# Building against a tryptophan on a strand: a minibinder for an archaeal RNase P protein

A tryptophan sits near the middle of this binding site, on a strand, and much of the binder's surface gathers around it. The target is Ribonuclease P protein component 2 from the Asgard group, and the sequence used here may be only one domain of it.

Target sequence: MKAEKHRYIAFEIISKINEITEEKLLNTIWHQLYTLYGEHGTSKMGLWLMNFDPKNKKGILRCNLKELDKLRTALATITSFDRKKQPEVIFYIIGISGTIKTIKEKYFLEK

The binder is a 94-residue minibinder, which starts out like this.

Starting binder sequence: SQQELLELVDKLIDEGVKKVKKIVRKLGRLARRVKSKRIKEALKRRIRLILNRFAKSVMNIYSEFGTEEALEKAHAVADELSPFLMRVLRKIDQ

Folding the sequences together gives this model.
Amino acid sequence: MKAEKHRYIAFEIISKINEITEEKLLNTIWHQLYTLYGEHGTSKMGLWLMNFDPKNKKGILRCNLKELDKLRTALATITSFDRKKQPEVIFYIIGISGTIKTIKEKYFLEK
Amino acid sequence: SQQELLELVDKLIDEGVKKVKKIVRKLGRLARRVKSKRIKEALKRRIRLILNRFAKSVMNIYSEFGTEEALEKAHAVADELSPFLMRVLRKIDQ
Repeated sequence: MKAEKHRYIAFEIISKINEITEEKLLNTIWHQLYTLYGEHGTSKMGLWLMNFDPKNKKGILRCNLKELDKLRTALATITSFDRKKQPEVIFYIIGISGTIKTIKEKYFLEK
Repeated sequence: SQQELLELVDKLIDEGVKKVKKIVRKLGRLARRVKSKRIKEALKRRIRLILNRFAKSVMNIYSEFGTEEALEKAHAVADELSPFLMRVLRKIDQ
């Protein structure tokens, strides 16, 4: 059934970093996926960053449904940007939905 | 009409897909020629960003229609671009 093909994850990055750019975020997530799952595993993800607010550090990711748990694990294991050794970030998952409309209305636009 | 607007959007997105692929292929060829690992990695980051912004725009545009048909078209474009991105990145790393 096509309705279960993709999932959207609303997330917030908890960090003292003042602003995180879209490019830095995207690169960090891609790097973590490659580190954990290799090129083959990463190619299955269907990863797209649908929304991101650099100052409030909130966004929405899309992935293939079957790869959801792998993406959640990757986000949970990211502790820094720019491959620094000191922990400085935590990805908090606000919510997960099969549709972008629901996730924007329920989880992302609360503020 | 709503159907006429959807058909126009389909045409524009199709042309956009062709154009963004062309741009990304040119950047990929440049990245393959560059000897500096730092510059090569910067070009890969730019390629990911360009395609991500395009895919996001496609999703946003089709979502405005509020129909399952439109959303399936958006998913099809995103699903086409994902393996394309991976092929480009793989060639840069060869």

The structures and binding effects below were all computed; none was measured.

The central tryptophan is the target's Trp48. In the starting model, binder residues Leu51, Asn52 and Ala55 on helix 2 meet it, as do Ala78, Leu81 and Ser82 on helix 3. A second target tryptophan, Trp30, lies against Arg48, Leu85 and Met86 of the binder. Around this greasy middle is a charged and polar rim: Glu22, Glu23 and Glu39 of the target on one side, His6 and Arg62 on another. Each design below changes one or two binder residues in the best design so far.

## 1. Arg48Tyr and Leu81Asn

Problem: Can binder helix 2 take an aromatic ring at position 48 while helix 3 swaps a greasy residue for a polar one at 81?

Solution: The pair is predicted to be strongly harmful, so the starting design stays the best so far. Arg48 hydrogen-bonds to the target's Asn27 and lies against Trp30. Tyr48 instead touches Leu26, Trp30 and Trp48 and bonds to the backbone of Leu47. Asn81 still meets Trp48, as Leu81 did, but the whole binder shifts, and Ala55 loses Trp48. A polar side chain probably suits Trp48 less well than leucine, though the two changes can't be separated here.

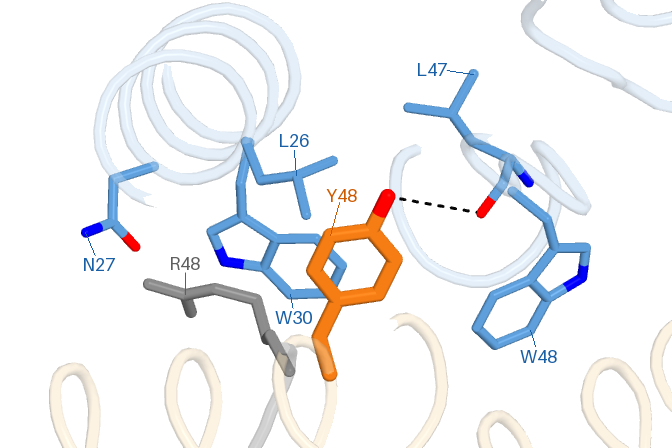
Arg48Tyr, with the old side chain in gray, the new one in orange and the target's Leu26, Asn27, Trp30, Leu47 and Trp48 in blue. Each close-up shows one of several predicted models, with close polar atoms joined by dashes; the description keeps to bonds found in a majority of the models.

## 2. Leu49Met and Lys56Arg

Problem: What happens when two helix 2 residues near the target's acidic edge are exchanged for close relatives?

Solution: Computed binding goes up, and both changes are carried forward. Leu49 touches Glu22 and Glu23 of the target; Met49 keeps both and adds Leu26. Arg56 does what Lys56 did, pairing with Glu22 and resting on Met50. Elsewhere, the binder's Arg53 lets go of its salt bridge with Glu22. The contacts don't say which change helps, and they only partly account for the gain.

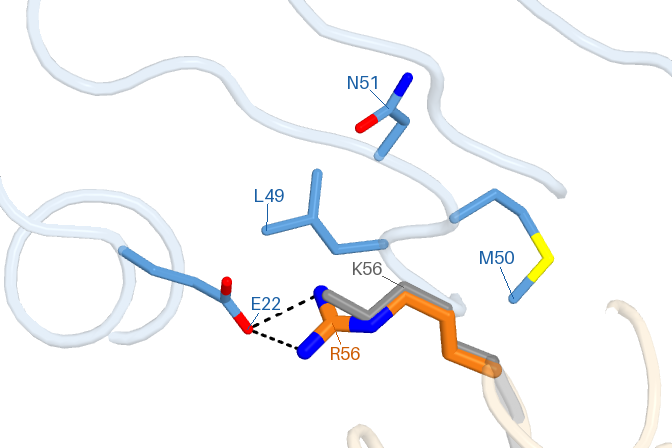
Lys56Arg beside the target's Glu22, Leu49, Met50 and Asn51.

## 3. His75Asn

Problem: At position 75 on helix 3, facing the polar rim, can a small amide replace an aromatic ring?

Solution: This change is predicted to be beneficial, and it joins the best design so far. His75 hydrogen-bonds to the target's His6 and Arg62 and also touches His6. Asn75 keeps the touch on His6 and the bond to Arg62, but trades the other bond for one to Tyr8. Asparagine is smaller and still polar, which may suit this patch better.

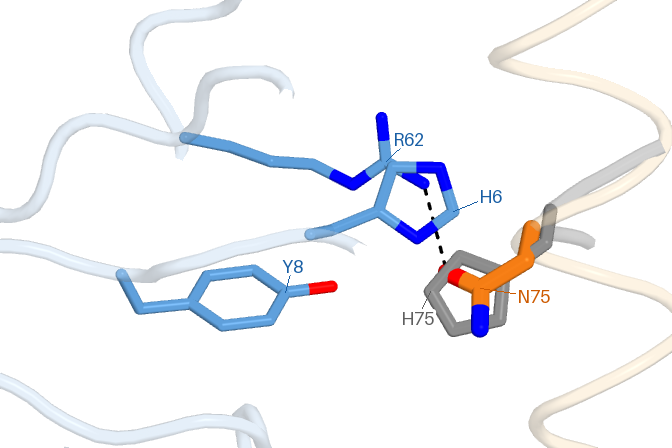
His75Asn facing the target's His6, Tyr8 and Arg62.

## 4. Asn52Tyr

Problem: Position 52 on helix 2 lies close to Trp48. Would a large aromatic residue use that spot better than asparagine?

Solution: The change is predicted to impair binding badly, and it is dropped. Asn52 touches the target's Leu26, Trp48 and Leu49, and its side chain bonds to the backbone of Leu49. Tyr52 keeps those three neighbors and adds Trp30 and Leu47, with new hydrogen bonds to Trp30 and to the backbone of Leu47, but the bond to Leu49 is gone. More contacts come with a worse prediction, perhaps because tyrosine is too bulky for this spot.

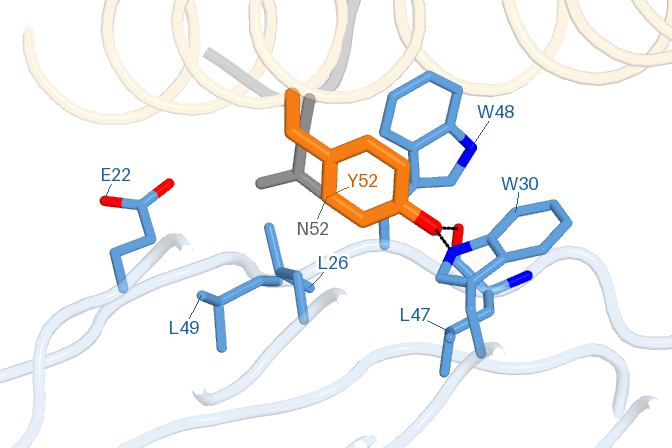
Asn52Tyr among the target's Glu22, Leu26, Trp30, Leu47, Trp48 and Leu49.

## 5. Arg48Gln

Problem: Does position 48 on helix 2 need arginine's charge, or will a neutral polar side chain do?

Solution: The change is predicted to be neutral, so the best design so far keeps Arg48. The hydrogen bond to the target's Asn27 disappears, while contact with Trp30 remains. Elsewhere, the binder's Met86 picks up Thr42. The bond to Asn27 seems to add little on its own.

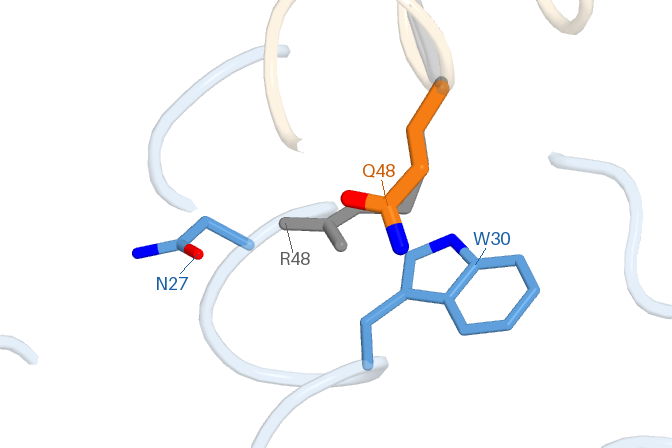
Arg48Gln near the target's Asn27 and Trp30.

## 6. Ala78Val

Problem: Is there room for a slightly larger greasy residue at position 78, on the part of helix 3 that faces Trp48?

Solution: Computed binding stays about level, and Ala78 is kept. Ala78 makes a hydrogen bond to the target's Trp48 through its own backbone. Val78 gives that up but rests against Trp48 and Arg62. Nearby, Arg45 gains a salt bridge with Glu23, while Leu85 loses Trp48. These gains and losses may simply cancel.

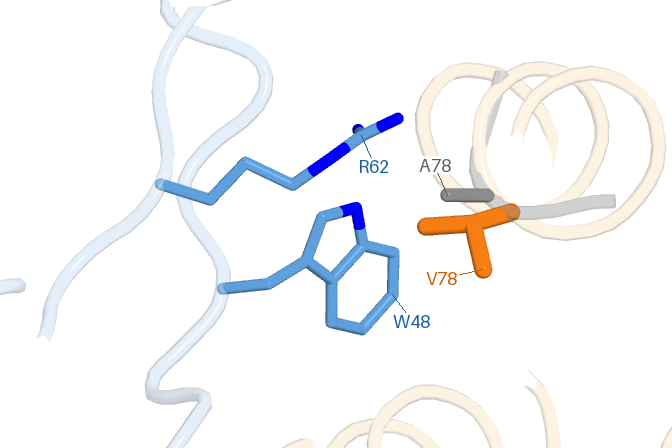
Ala78Val beside the target's Trp48 and Arg62.

## 7. Arg45Lys

Problem: Does it matter which positively charged residue sits at position 45 on helix 2?

Solution: The swap is predicted to be harmless but no improvement, so Arg45 remains. Both side chains touch the target's Asn27 and do little else. With the charge unchanged, a flat result is unsurprising.

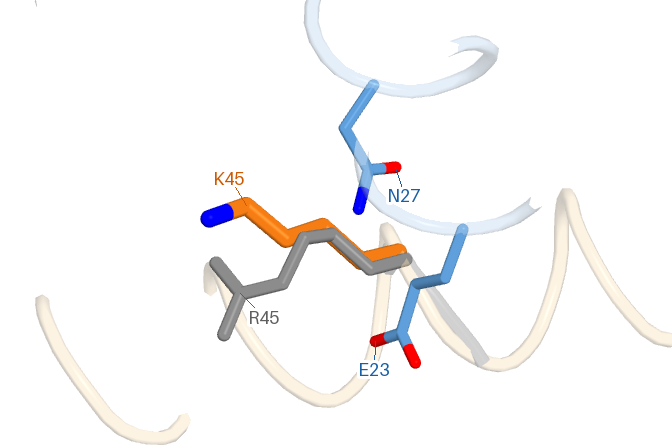
Arg45Lys near the target's Glu23 and Asn27.

## 8. Arg48Phe

Problem: If a neutral residue is tolerated at position 48, would a purely greasy ring reach the tryptophans to better effect?

Solution: Computed binding goes down, and the change is not kept. Phe48 loses the hydrogen bond to the target's Asn27 but touches Leu26, Trp30 and Trp48, where Arg48 met only Trp30. Arg48Gln loses the same bond without a penalty, so the missing bond is an unlikely culprit. The bulky, rigid ring may be the poorer fit.

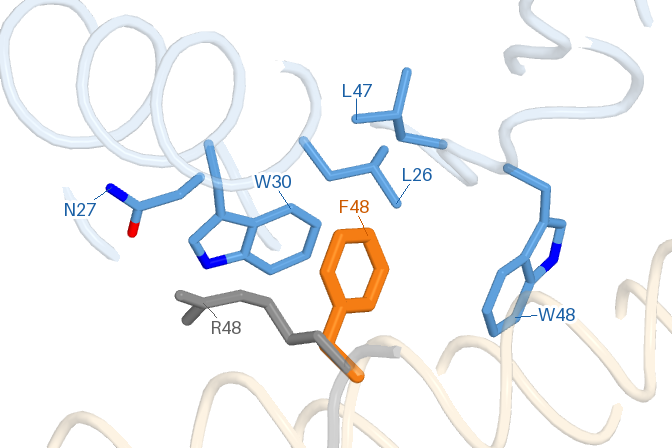
Arg48Phe among the target's Leu26, Asn27, Trp30, Leu47 and Trp48.

## 9. Arg48Tyr and Arg90Thr

Problem: What if tyrosine returns at position 48 while Arg90, on helix 3, becomes a short neutral residue?

Solution: The pair is predicted to be deleterious by a wide margin, and neither change is kept. Tyr48 gathers contacts with the target's Leu26, Trp30, Leu47 and Trp48, plus a bond to the backbone of Leu47. Arg90 has a salt bridge with Glu39, which Thr90 can scarcely reach, and the binder's Asp93 now sits near that same negative charge. Losing a positive charge there probably hurts, but the shares of the two changes remain unknown.

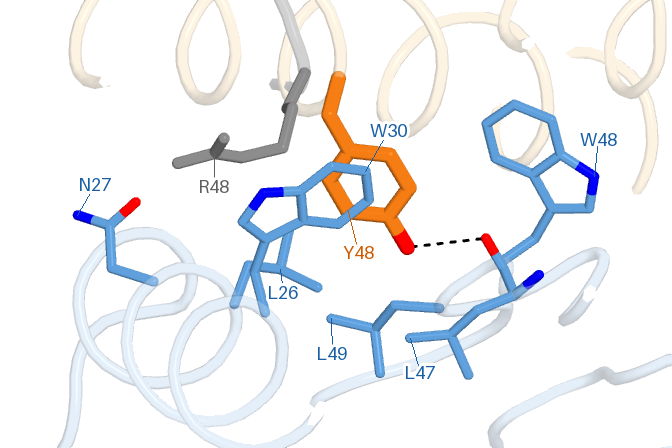
Arg48Tyr with the target's Leu26, Asn27, Trp30, Leu47, Trp48 and Leu49.

## 10. Asn60Ser

Problem: Position 60 lies toward the edge of the interface on helix 2. Does trimming its side chain matter?

Solution: No real difference is predicted, so Asn60 stays. Asparagine only grazes the target's Lys104, and serine has no lasting contact at all. There was little to lose.

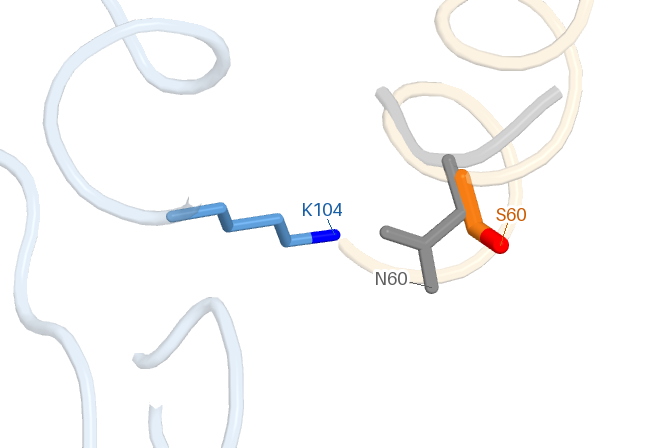
Asn60Ser near the target's Lys104.

## 11. Leu51Gln

Problem: Leu51 on helix 2 faces the central tryptophan. Can a polar side chain of similar length stand in?

Solution: The change is predicted to be harmful, and Leu51 is retained. Leucine rests on the target's Trp48; glutamine holds no stable contact with the target. Met59 of the binder also loses Ile100. The likely reason is that a greasy side chain suits Trp48 better than a polar one.

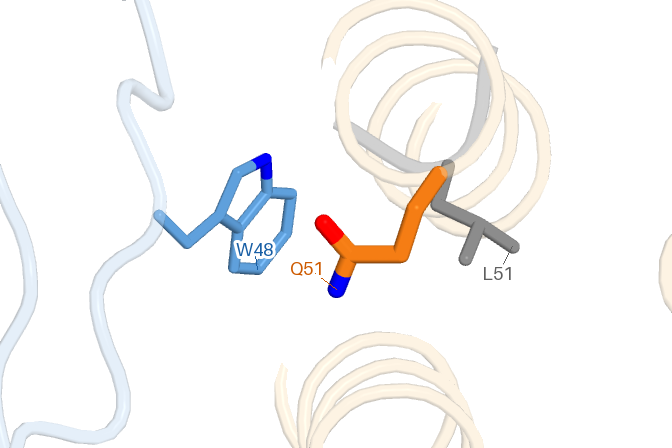
Leu51Gln facing the target's Trp48.

## 12. Met49Leu and Asn60Arg

Problem: What happens if position 49 goes back to leucine while position 60 gains a positive charge?

Solution: Together they are predicted to be neutral, and the best design so far is unchanged. Leu49 touches the target's Glu22 and Glu23, just as Met49 does, and the binder's Arg53 regains its salt bridge with Glu22. Arg60 finds no steady partner. Small opposing effects could be hiding in the pair.

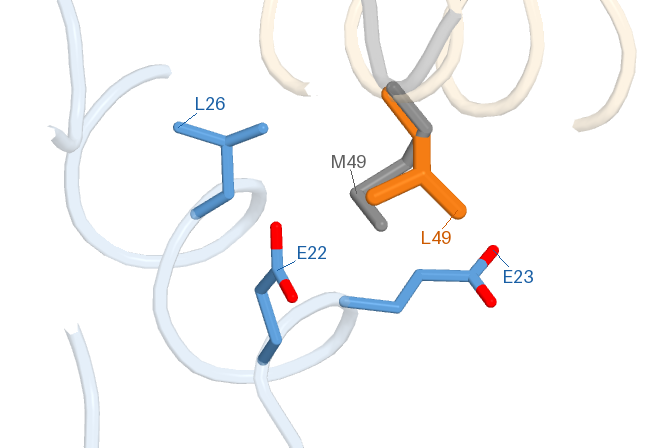
Met49Leu beside the target's Glu22, Glu23 and Leu26.

## 13. Asn75Pro

Problem: Does position 75 need a polar side chain, or only something compact?

Solution: Proline is predicted to impair binding, so Asn75 stays. It still touches the target's His6, and its backbone bonds to Arg62, but the bond to Tyr8 is lost. Proline's side chain can't hydrogen-bond as asparagine's does, which plausibly explains the drop.

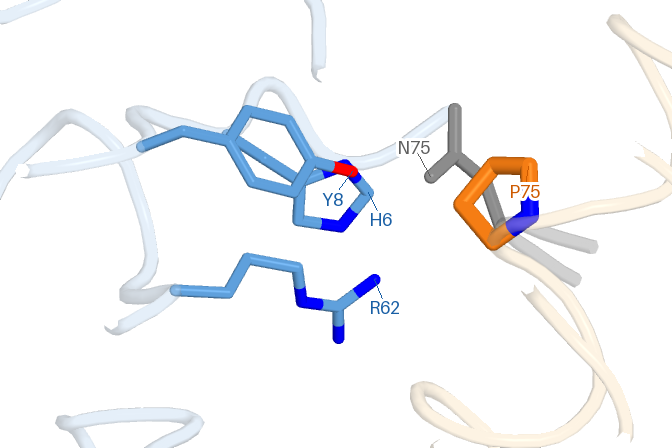
Asn75Pro facing the target's His6, Tyr8 and Arg62.

## 14. Arg45His

Problem: Could a ring at position 45 find more to hold than arginine does?

Solution: It finds more, yet computed binding barely moves, and Arg45 is kept. His45 still touches the target's Asn27, adds Glu23, and bonds to the backbone of Glu23. Why these extras bring no gain isn't clear from the contacts.

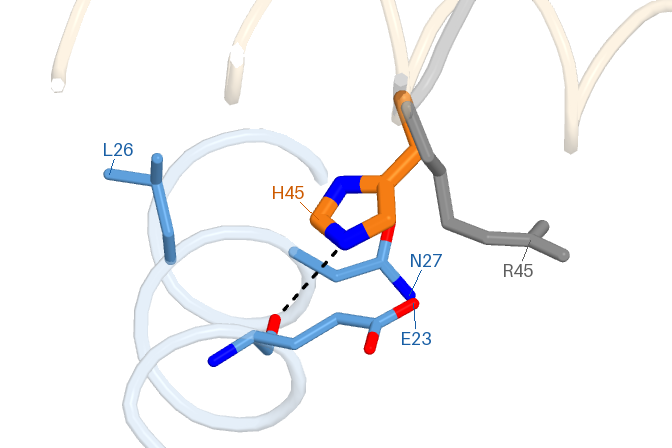
Arg45His near the target's Glu23, Leu26 and Asn27.

## 15. Arg56Tyr and Arg90Met

Problem: Two arginines, one on each helix, face acidic target residues. Can neutral side chains replace both?

Solution: Computed binding goes down sharply, and both arginines are kept. Arg56 pairs with the target's Glu22 and touches Met50; Tyr56 keeps Met50 and bonds to Asn51, but the salt bridge is gone. Met90 touches Glu39 without pairing with it. Losing two positive charges opposite acids is a likely cause, though the blame can't be divided.

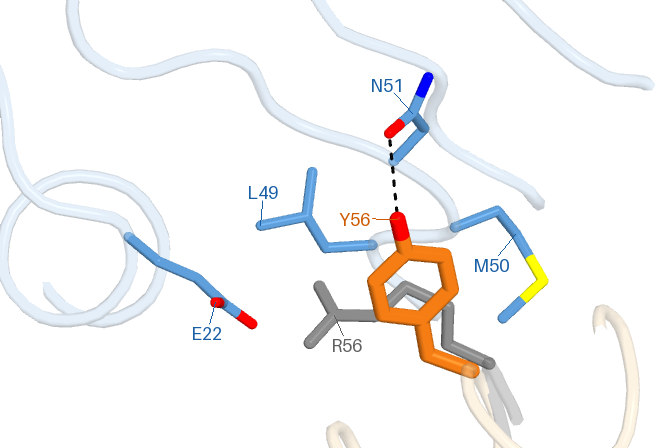
Arg56Tyr among the target's Glu22, Leu49, Met50 and Asn51.

## 16. Asn60Gln

Problem: Would a longer amide at position 60 reach something useful?

Solution: The change is predicted to make no difference, and Asn60 remains. The glancing contact moves from the target's Lys104 to Met50 and is no firmer there.

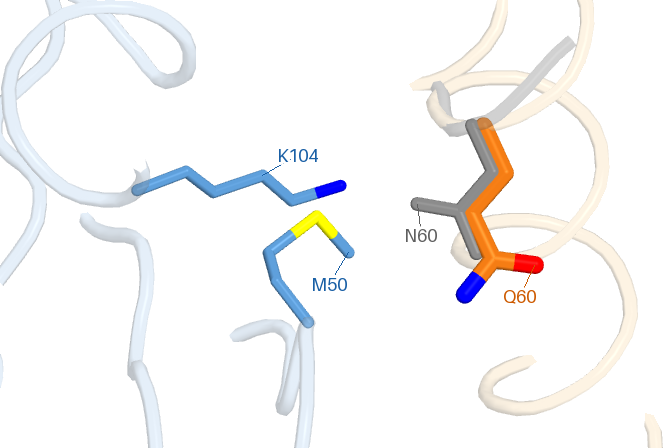
Asn60Gln near the target's Met50 and Lys104.

## 17. Ala55Asp

Problem: Ala55 sits on helix 2 against the central tryptophan. Can that position carry a negative charge?

Solution: It is predicted to be severely harmful, and Ala55 stays. Asp55 still touches the target's Trp48, but the backbone bond from the binder's Ala78 to Trp48 is lost. A charged group against a greasy ring is probably a poor match.

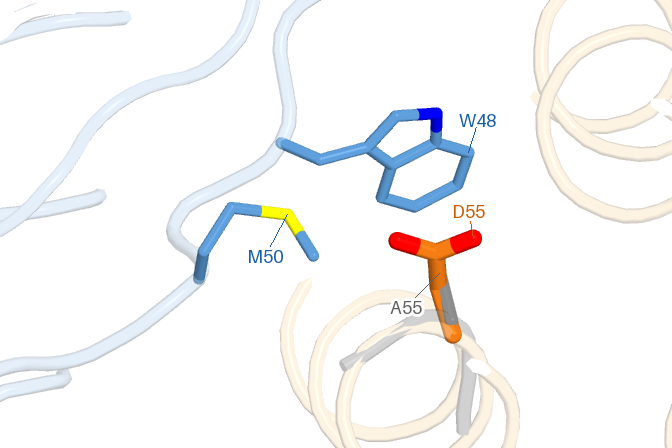
Ala55Asp beside the target's Trp48 and Met50.

## 18. Asn52Tyr and Leu85Glu

Problem: Does tyrosine at position 52 fare differently when Leu85, on helix 3, becomes an acid?

Solution: The pair is predicted to be highly deleterious, and neither change is carried forward. Tyr52 now touches the target's Glu22, Leu26 and Leu49 and bonds to Glu22, but loses Trp48. Glu85 has no steady contact, where Leu85 met both Trp30 and Trp48. Asn52Tyr is already very damaging alone, so the share due to Glu85 stays uncertain.

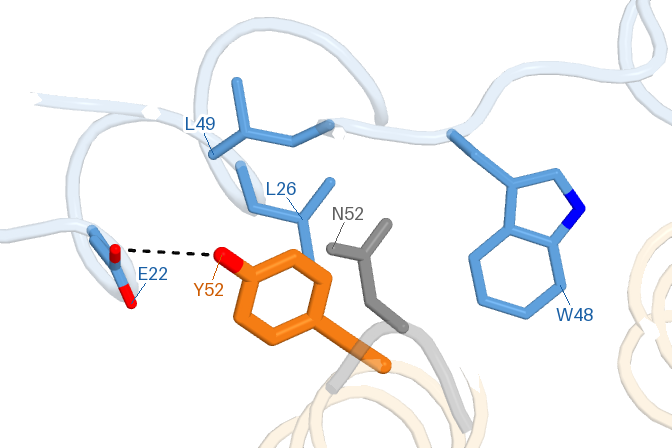
Asn52Tyr with the target's Glu22, Leu26, Trp48 and Leu49.

## The best design overall

The best design is the one reached with His75Asn. It carries three changes from the start, Leu49Met, Lys56Arg and His75Asn, and its computed binding is far better than the starting design's.

Final binder sequence: SQQELLELVDKLIDEGVKKVKKIVRKLGRLARRVKSKRIKEALKRRIRMILNRFARSVMNIYSEFGTEEALEKANAVADELSPFLMRVLRKIDQ

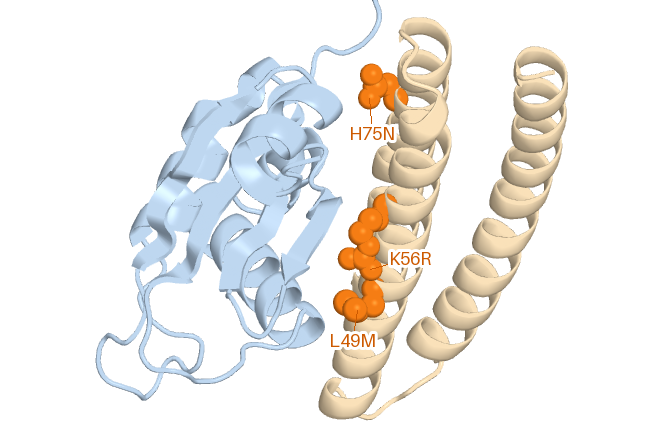
The whole final complex, with the target in pale blue, the binder in pale orange and the changed residues 49, 56 and 75 as orange spheres.

## What this target wants from a binder

The predictions favor a greasy, closely fitted center around the target's Trp48. Leucine at 51 and a small uncharged residue at 55 suit it; glutamine at 51 and aspartate at 55 do not. Position 78 accepts alanine or valine. Leucine also looks sensible at 81 and 85, though polar replacements there were tried only alongside other changes.

Position 52 favors asparagine, which bonds to the backbone of Leu49, over tyrosine. Position 48 accepts arginine or glutamine, while phenylalanine is unfavorable and tyrosine appears only in poor pairs. Extra aromatic contacts are no guarantee of better predicted binding.

At the rim, position 75 favors a compact polar side chain, with asparagine ahead of both histidine and proline. Positive charges at 56 and 90, opposite Glu22 and Glu39, seem worth keeping, although their losses were never tested singly. Positions 45 and 60 tolerate the single swaps tried, so they offer freedom but little predicted gain.